Designing a minibinder against tRNA-guanine transglycosylase

The surface our binder covers on bacterial tRNA-guanine transglycosylase is mostly helical, formed by stretches that lie far apart in sequence. It presents prolines, leucines and a tyrosine, with polar and charged side chains among them. The binder has 78 residues in three helices. Every structure and every effect on binding here is computed, and none is measured.

The target: MNIENRKLQTRKGAIAFPAYIPVTTFGQKYPLDNLIRPYLPRLAPAVMVSHYYAKQMTAAQLPNLPMLVDSGGFAALFENAKIVKRDRLGILEIKNVETDEVEVIHPKAVLEFQEQVADVAFTLDFPIPPKLDKKEAKRRQELTIANALWAINNRRRRDLPLYACVQGWDIKSARACAKAYVGQGFDGIAIGGLVPRSQDLPLVLAIAEAVREEIGDLPLHVFGLGKPELVKELFRVGVDSVDSSSYVKYAADGKLWSNPSLTLIEPTPTDRLHLALHNLATATGATLPLAASEQLLGLFRSFR

The starting binder: VTREEALELIDRVKKKVADYSMEKGVSDQELLELIQELLQKVVELEDLVADGNADPEEVEEVYEEVEELEEEFEEMTA

Structure prediction before any mutation:
């Protein structure tokens, strides 16, 4: 049977593709995230929450829609972090600069936590920034692959979709990383490390196309890219989902997501909320509630 | 409860909660939970107002619940 619409089944329902997935802190830290939270189930197919913020949630705080939880591997880019190899796996060590205590982030602990709280999980990967020394880039990729293969062979919840994360420094290396995951039983593939490369649109799209070719029909996710033109092009070349905070970051600056050169003049807190909801609905293809739409329509007439 | 009355309540509550949250921040767990409950009821009222077939008794019930939670919010933030 040909399936015309692509989707991912989770224990909290299907995620229809293509999908723009809002990133949120559910946040005590960012007031705008807190104001948007009650609208998320009706405006988005799922949410992405960082490993850091997900760890701070209680069971009662878990959202009423599919929750994607990243691995926390982005922390490897911090000055106080290092990647060590232990038992053939990549381990992230983060030193507290005031106490000298070391927090250890192990692939097993990441997976166990995701199995407790996530509706979609991602393997622990290590970002490869542009111009990183080639020997270190290869080492990070090898450890990323080792962690993913370990996770798929050691997961306890087979009903939890598990994405293997691709890290590379060029088209060929990204393809090679994706190739290591083919036939291993992953439920999807995610490409990381593209944010610092986002100014090179041809390269980003070529990497996404190469990975799509390698993985066949597996779900394909791209981390962290949410600019409107880039999102459209990613979906066109076969990416199924992206995660981004662009909807709310643009709104905090008074900017319309679909055309960020348009800004509100002197936005109130309520204006920023309504703009964030409009931006999210535009990015996800959802329909705003009627009351919110009527207020926002008036504001658009005042754009410069 | 008329459509106009419901829309006025929705606008008033959103302004109060958004202004407070952006100006003061919210770190208190009880206040955070109240804001979530209040805004959830606001979303319910928004849906009822948008529904041309909403039960008038349900609209009035949700409207009153929003007013009660708004009063609690005002007490906690006074």
């Amino acid at each position: 049977m040909n399936i015309e619409n692509r989707k991912l089944q989770t224990r909290k329902g299907a995620i229809a593709f293509p999908a723009y997935i809002p990133v949120t802190t559910f946040g005590q830290k960012y007031p705008l995230d807190n104001l948007i939270r009650p609208y998320l189930p009706r405006l988005a197919p799922a949410v992405m929450v960082s490993h850091y913020y997900a760890k701070q949630m209680t069971a009662a705080q878990l959202p009423n829609l599919p929750m994607l939880v990243d691995s926390g591997g982005f922390a490897a880019l911090f000055e106080n972090a290092k990647i060590v190899k232990r038992d053939r796996l990549g381990i992230l060590e983060i030193k507290n600069v005031e106490t000298d205590e070391v927090e250890v982030i192990h692939p097993k602990a990441v997976l166990e936590f995701q199995e407790q709280v996530a509706d979609v999980a991602f393997t622990l990967d290590f970002p490869i920034p542009p111009k990183l020394d080639k020997k270190e880039a290869k080492r990070r990729q090898e450890l990323t692959i080792a962690n993913a293969l370990w996770a798929i062979n050691n997961r306890r919840r087979r009903d939890l979709p598990l994405y293997a994360c691709v890290q590379g420094w060029d088209i060929k290396s990204a393809r090679a990383c994706a190739k290591a995951y083919v036939g291993q039983g992953f439920d999807g593939i995610a490409i990381g490390g593209l944010v610092p490369r986002s100014q090179d649109l041809p390269l980003v799209l070529a990497i996404a196309e190469a990975v799509r070719e390698e993985i066949g029909d597996l779900p394909l996710h791209v981390f962290g890219l949410g600019k409107p033109e880039l999102v459209k092009e990613l979906f066109r070349v076969g990416v199924d989902s992206v995660d981004s905070s662009s909807y709310v970051k643009y709104a905090a600056d008074g900017k319309l997501w679909s055309n960020p050169s348009l800004t509100l003049i002197e936005p109130t807190p309520t204006d920023r909320l309504h703009l964030a909801l409009h931006n999210l609905a535009t990015a996800t293809g959802a329909t705003l509630p009627l009351a919110a739409s009527e207020q926002l329509l008036g504001l658009f007439r005042s754009f410069r | 409860v008329t459509r106009e009355e419901a829309l006025e309540l929705i606008d008033r509550v959103k302004k109060k909660v958004a202004d407070y949250s952006m100006e003061k921040g919210v770190s208190d767990q009880e206040l955070l939970e109240l804001i979530q409950e209040l805004l959830q009821k606001v979303v319910e009222l928004e849906d009822l107002v948008a529904d041309g077939n909403a039960d008038p008794e349900e609209v009035e019930e949700v409207y009153e619940e929003v007013e009660e939670l708004e009063e609690e919010f005002e007490e906690m933030t006074a």

On the binder's first helix, R3 forms a salt bridge with target E294, D11 and K14 hydrogen-bond to target Q295 and H274 respectively, and A18 and M22 rest against target P269. The second helix runs along target N34, L35, P38, Y39 and R42. We compare each design with the best so far, called the reference, and carry swaps forward only when the design improves on it.

We begin with L32I/E46A/D47L, on the second helix, which is expected to hurt badly. In the reference, binder E46 hydrogen-bonds to target Y39, D47 forms a salt bridge with target R42, and L32 only grazes target N34. The variant cannot be placed reliably. Alanine and leucine cannot make those polar bonds, a plausible cause, though we cannot blame any single swap.

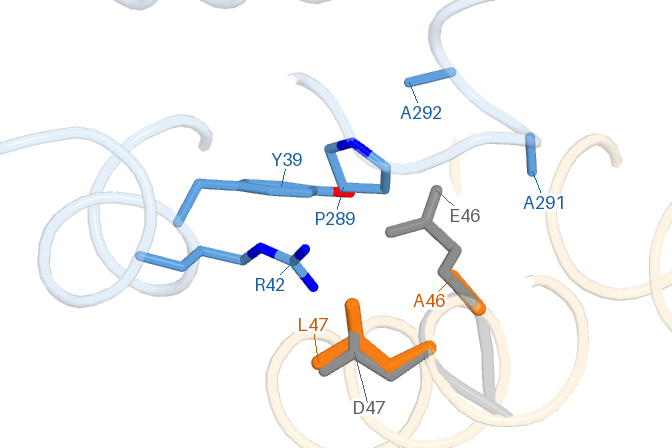
E46A/D47L is laid onto the reference pose near target Y39 and R42, with old side chains gray, new ones orange and target residues blue. Throughout, dashed lines are the polar contacts of just the one model drawn; some don't hold up in repeat predictions, and the text doesn't count them.

M22F/Q40E/E74D is predicted to be harmless but no real gain, so the reference stays. Binder F22 keeps methionine's contacts with target L32 and P269 and also reaches P31, L35 and R272. Binder position 40 still lies against target P38, and 74, on the third helix, makes no lasting contact. Touching more of the target does not guarantee improvement.

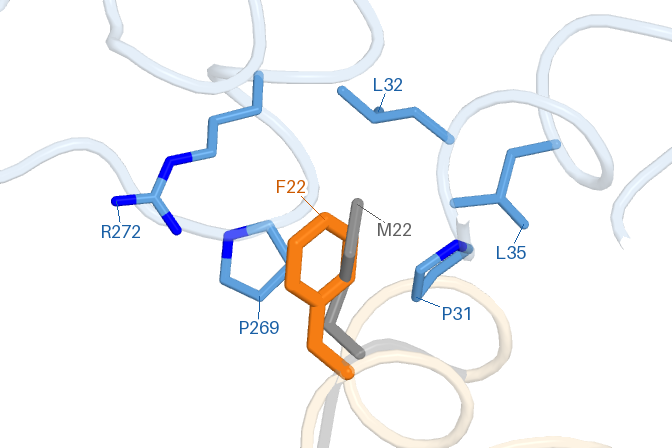
M22F sits among target P31, L32, L35, P269 and R272.

D11K, on the first helix, gives a better predicted binder and becomes the reference. The aspartate hydrogen-bonds to target Q295, whereas the lysine merely brushes it, so the contacts do not explain the gain. Removing a negative charge near target E294 may contribute.

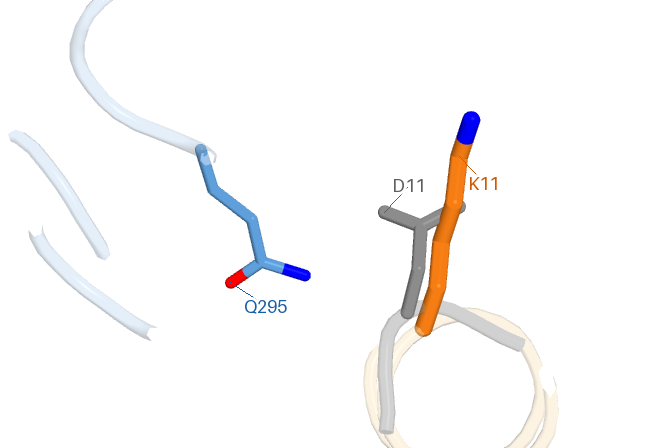
D11K is shown beside target Q295.

R3K/E46D is predicted to be very harmful. Binder position 3 loses its salt bridge to target E294 and just skims L290. The shorter acid at 46 lies against target P289 and A291 but no longer bonds to Y39, and binder Q36 loses a hydrogen bond to target N34. Both swaps preserve charge, which suggests that reach and shape matter.

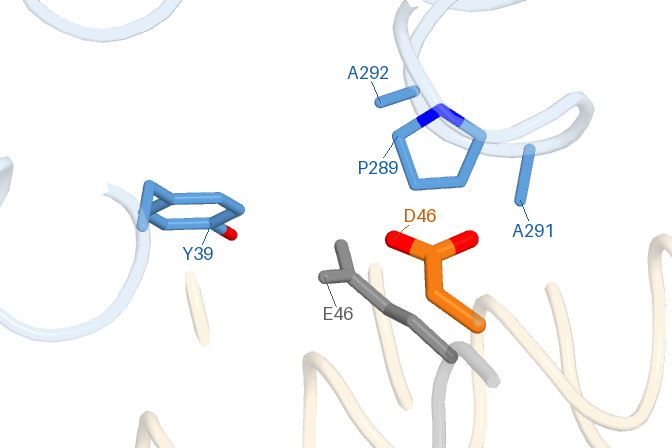
E46D appears with target Y39, P289 and A291.

With K11S/K14M/E46Y we get a much poorer predicted binder. In the reference, K11 hardly engages, but K14 hydrogen-bonds to target Y39, H274 and Q295, and E46 also bonds to that tyrosine. No dependable arrangement emerges for the variant. Methionine cannot replace lysine's bonds, and tyrosine may be too bulky at 46.

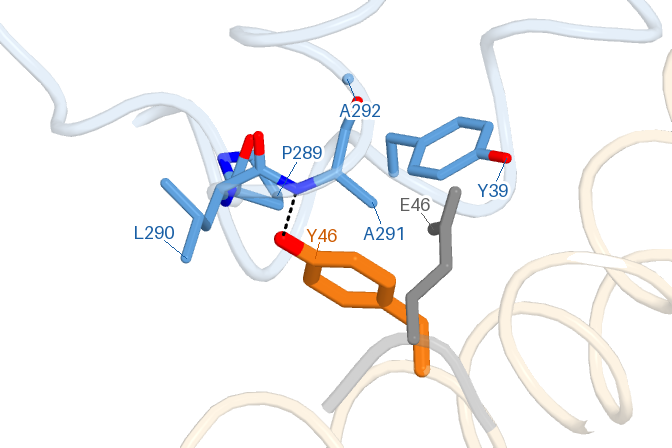
E46Y is drawn with target Y39 and P289 through A292.

D19S, on the first helix, is expected to hurt a great deal. Aspartate and serine both make only glancing contact with target P269, yet the binder shifts on the target. The local contacts offer no explanation.

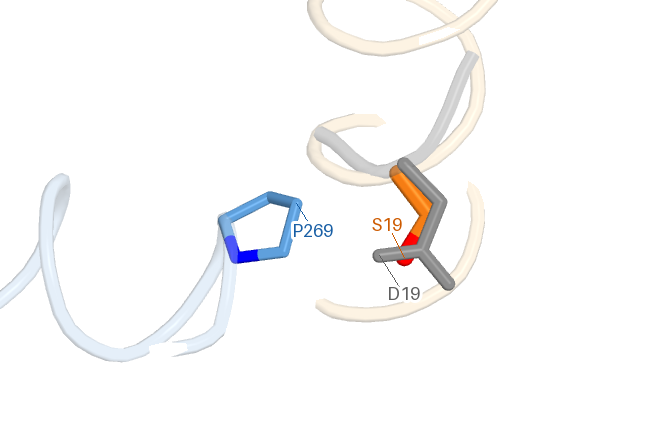
D19S lies near target P269.

K11T/K14N is predicted to be strongly harmful. Binder T11 only grazes target A291 and Q295. N14 keeps the hydrogen bond to target Y39 but loses those to H274 and Q295, while binder E46 lets go of Y39. Asparagine may be too short to span the tyrosine and histidine, although its effect is not isolated.

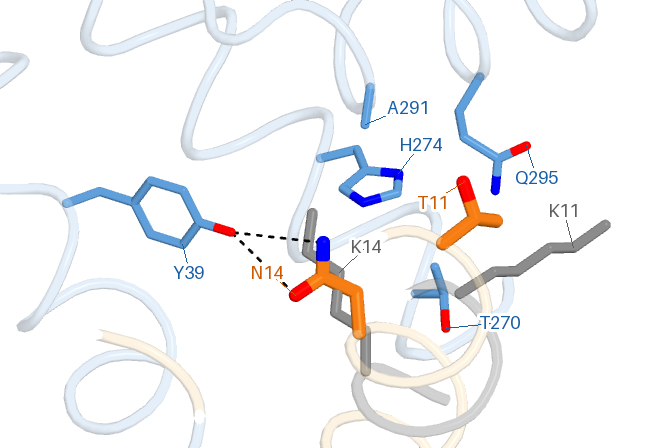
K11T/K14N faces target Y39, H274, A291 and Q295.

Next, I35V on the second helix yields a poorer predicted binder. A faint contact with target N34 gives way to one with target L35. Binder S21 now rests on that leucine, and binder Q36 loses a hydrogen bond to N34. The smaller side chain may act indirectly, by changing how the helices settle.

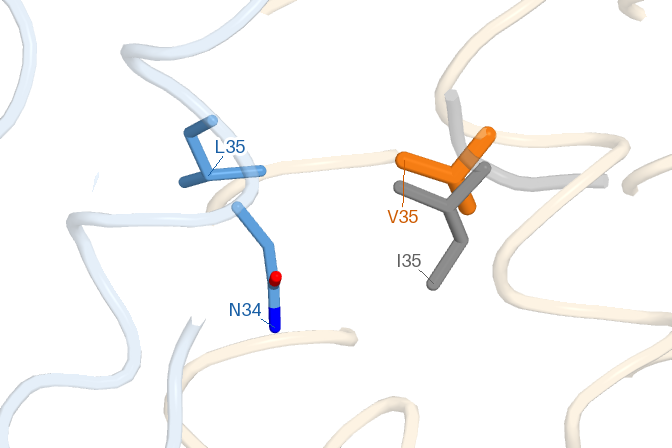
I35V is shown with target N34 and L35.

A18G/M22A is expected to hurt severely. In the reference, both binder residues cover target P269, and M22 also meets target L32; the variant finds no trustworthy placement. Trimming them probably strips away useful nonpolar surface, and glycine may also loosen the first helix.

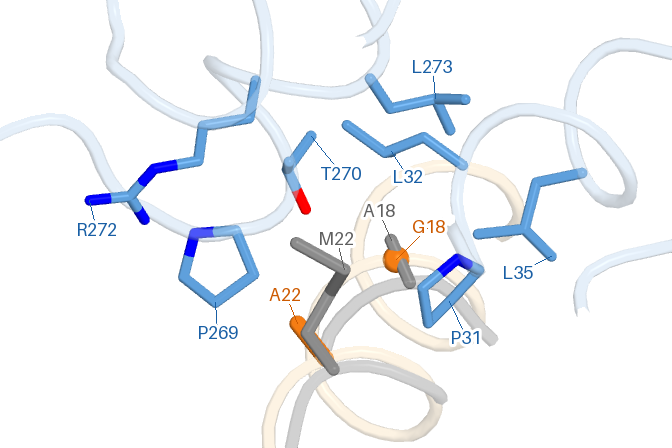
A18G/M22A appears by target P31, L32, L35 and P269.

R3D/A50T makes a far poorer predicted binder. Binder T50, on the second helix, sits more firmly on target L290 than alanine does, but position 3 loses its salt bridge and all steady contact. Binder K14 also loses its bond to target Q295. Repulsion between D3 and target E294 is one possible cause.

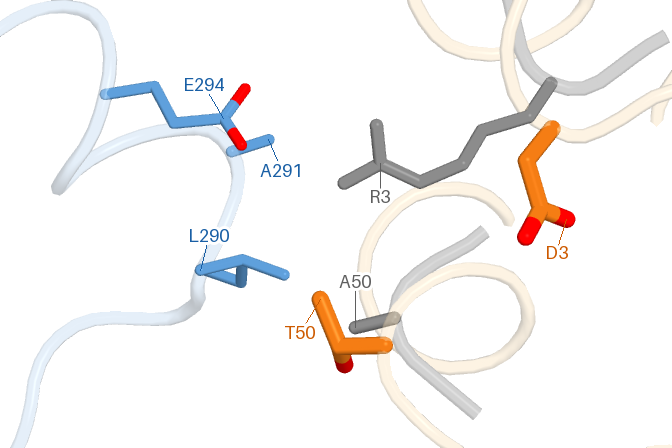
R3D/A50T is drawn near target L290, A291 and E294.

E46D by itself is predicted to be harmful. The aspartate hydrogen-bonds to the backbone of target L290 and A291, but gives up target Y39, and binder K14 loses its bond to Y39 too. The new bonds apparently fail to compensate. The harm is smaller than with R3K/E46D, suggesting that R3K adds a cost there.

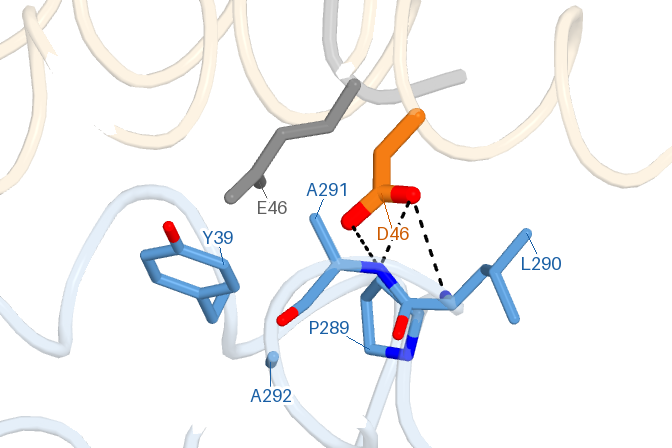
E46D is seen with target Y39, P289, L290 and A291.

K14E/E46D is expected to help, and both swaps enter the reference. Binder D46 again grips the backbone of target L290 and A291, while E14 hydrogen-bonds to target Y39 and H274. Since E46D alone is unfavorable, K14E makes the difference in this background, perhaps by giving Y39 a partner again. Binder R3 and L7 now lean on target L290, and the design improves even though R3 loses its salt bridge.

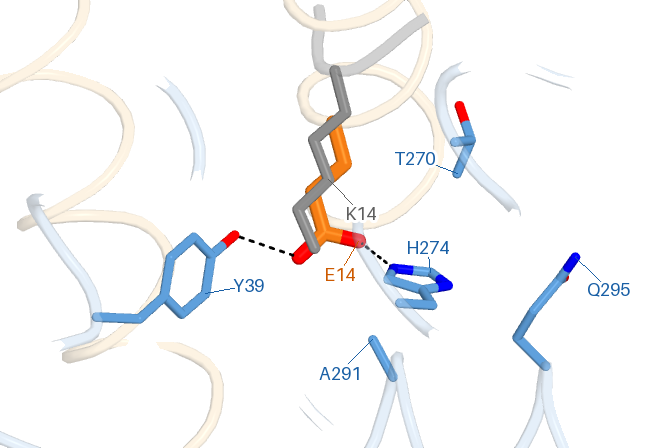
K14E is shown among target Y39, H274 and Q295.

E14Y/D46M is predicted to be highly harmful. It removes the binder acids that hold target Y39, H274 and the backbone at L290 and A291, and the binder's placement becomes uncertain. These larger, uncharged side chains probably cannot reproduce that bonding geometry.

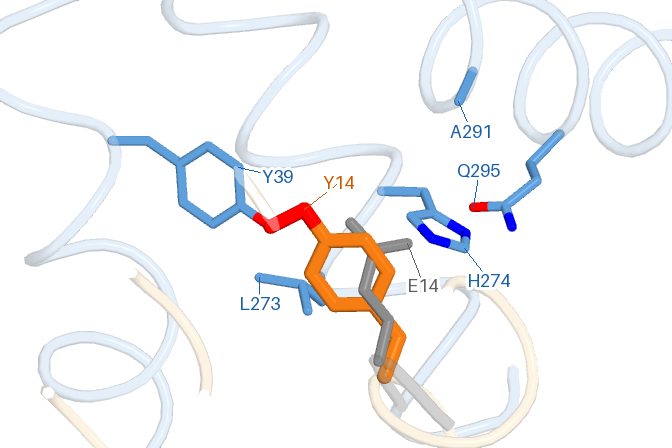
E14Y appears with target Y39, L273 and H274.

E4K/K11F/M22Y produces a better predicted binder, and all three swaps are carried forward. Binder K11, which by now forms a salt bridge with target E294, gives way to a ring lying against target T270, H274 and Q295. Binder Y22 keeps target P31, L35 and P269 and exchanges L32 for R272. Position 4 has no lasting contact before or after. Aromatic packing may explain the gain, but we cannot divide the credit, and the earlier design with F22 brings no benefit.

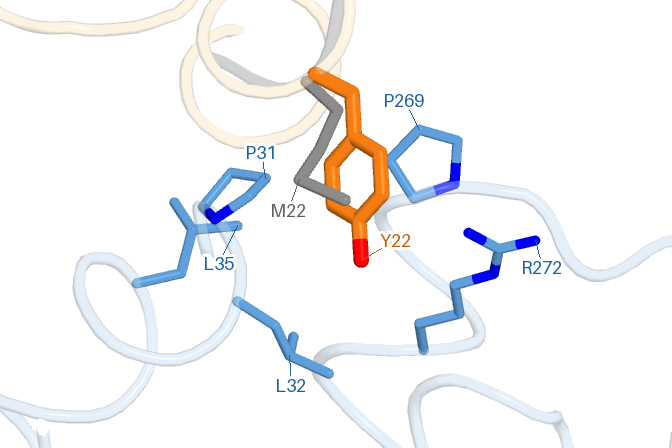
M22Y is surrounded by target P31, L32, L35, P269 and R272.

D46P/D47Q is expected to hurt greatly. Binder P46 cannot make aspartate's bonds to the backbone of target L290 and A291, and scarcely reaches them. Binder Q47 still rests on target R42, but without the salt bridge. Those losses probably matter, and proline may also distort the second helix.

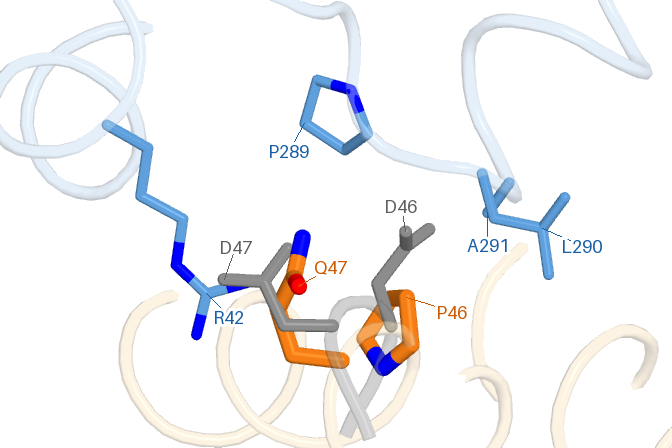
D46P/D47Q is drawn with target R42, P289, L290 and A291.

The best design overall therefore carries E4K/D11F/K14E/M22Y/E46D, and is a far better predicted binder than the start.

Its sequence: VTRKEALELIFRVEKKVADYSYEKGVSDQELLELIQELLQKVVELDDLVADGNADPEEVEEVYEEVEELEEEFEEMTA

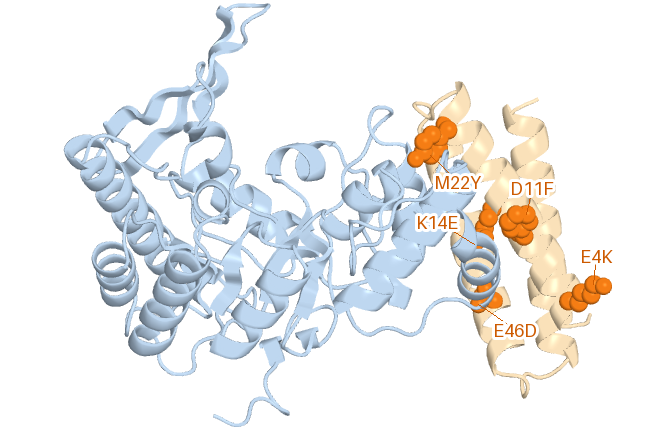
The final complex shows the target in pale blue and the binder in pale orange, with side chains changed from the start as orange spheres.

So what does this target want? The predictions favor well-placed acids on the binder: glutamate at 14 spanning target Y39 and H274, aspartate at 46 against the backbone of target L290 and A291, and aspartate at 47 opposite target R42. The short acid at 46 is favored only alongside E14.

Around them, the predictions favor nonpolar cover. The best design has aromatic rings at 11 and 22, against target H274 and the P31/P269 patch respectively. It keeps A18 on target P269, R3 and L7 on target L290, and L39 and V43 beside target Y39.

They argue against replacing the acids with hydrophobic residues, trimming 18 and 22 together, or giving up arginine at 3. They also favor leaving binder D19 and I35 alone, even though these residues hardly touch the target.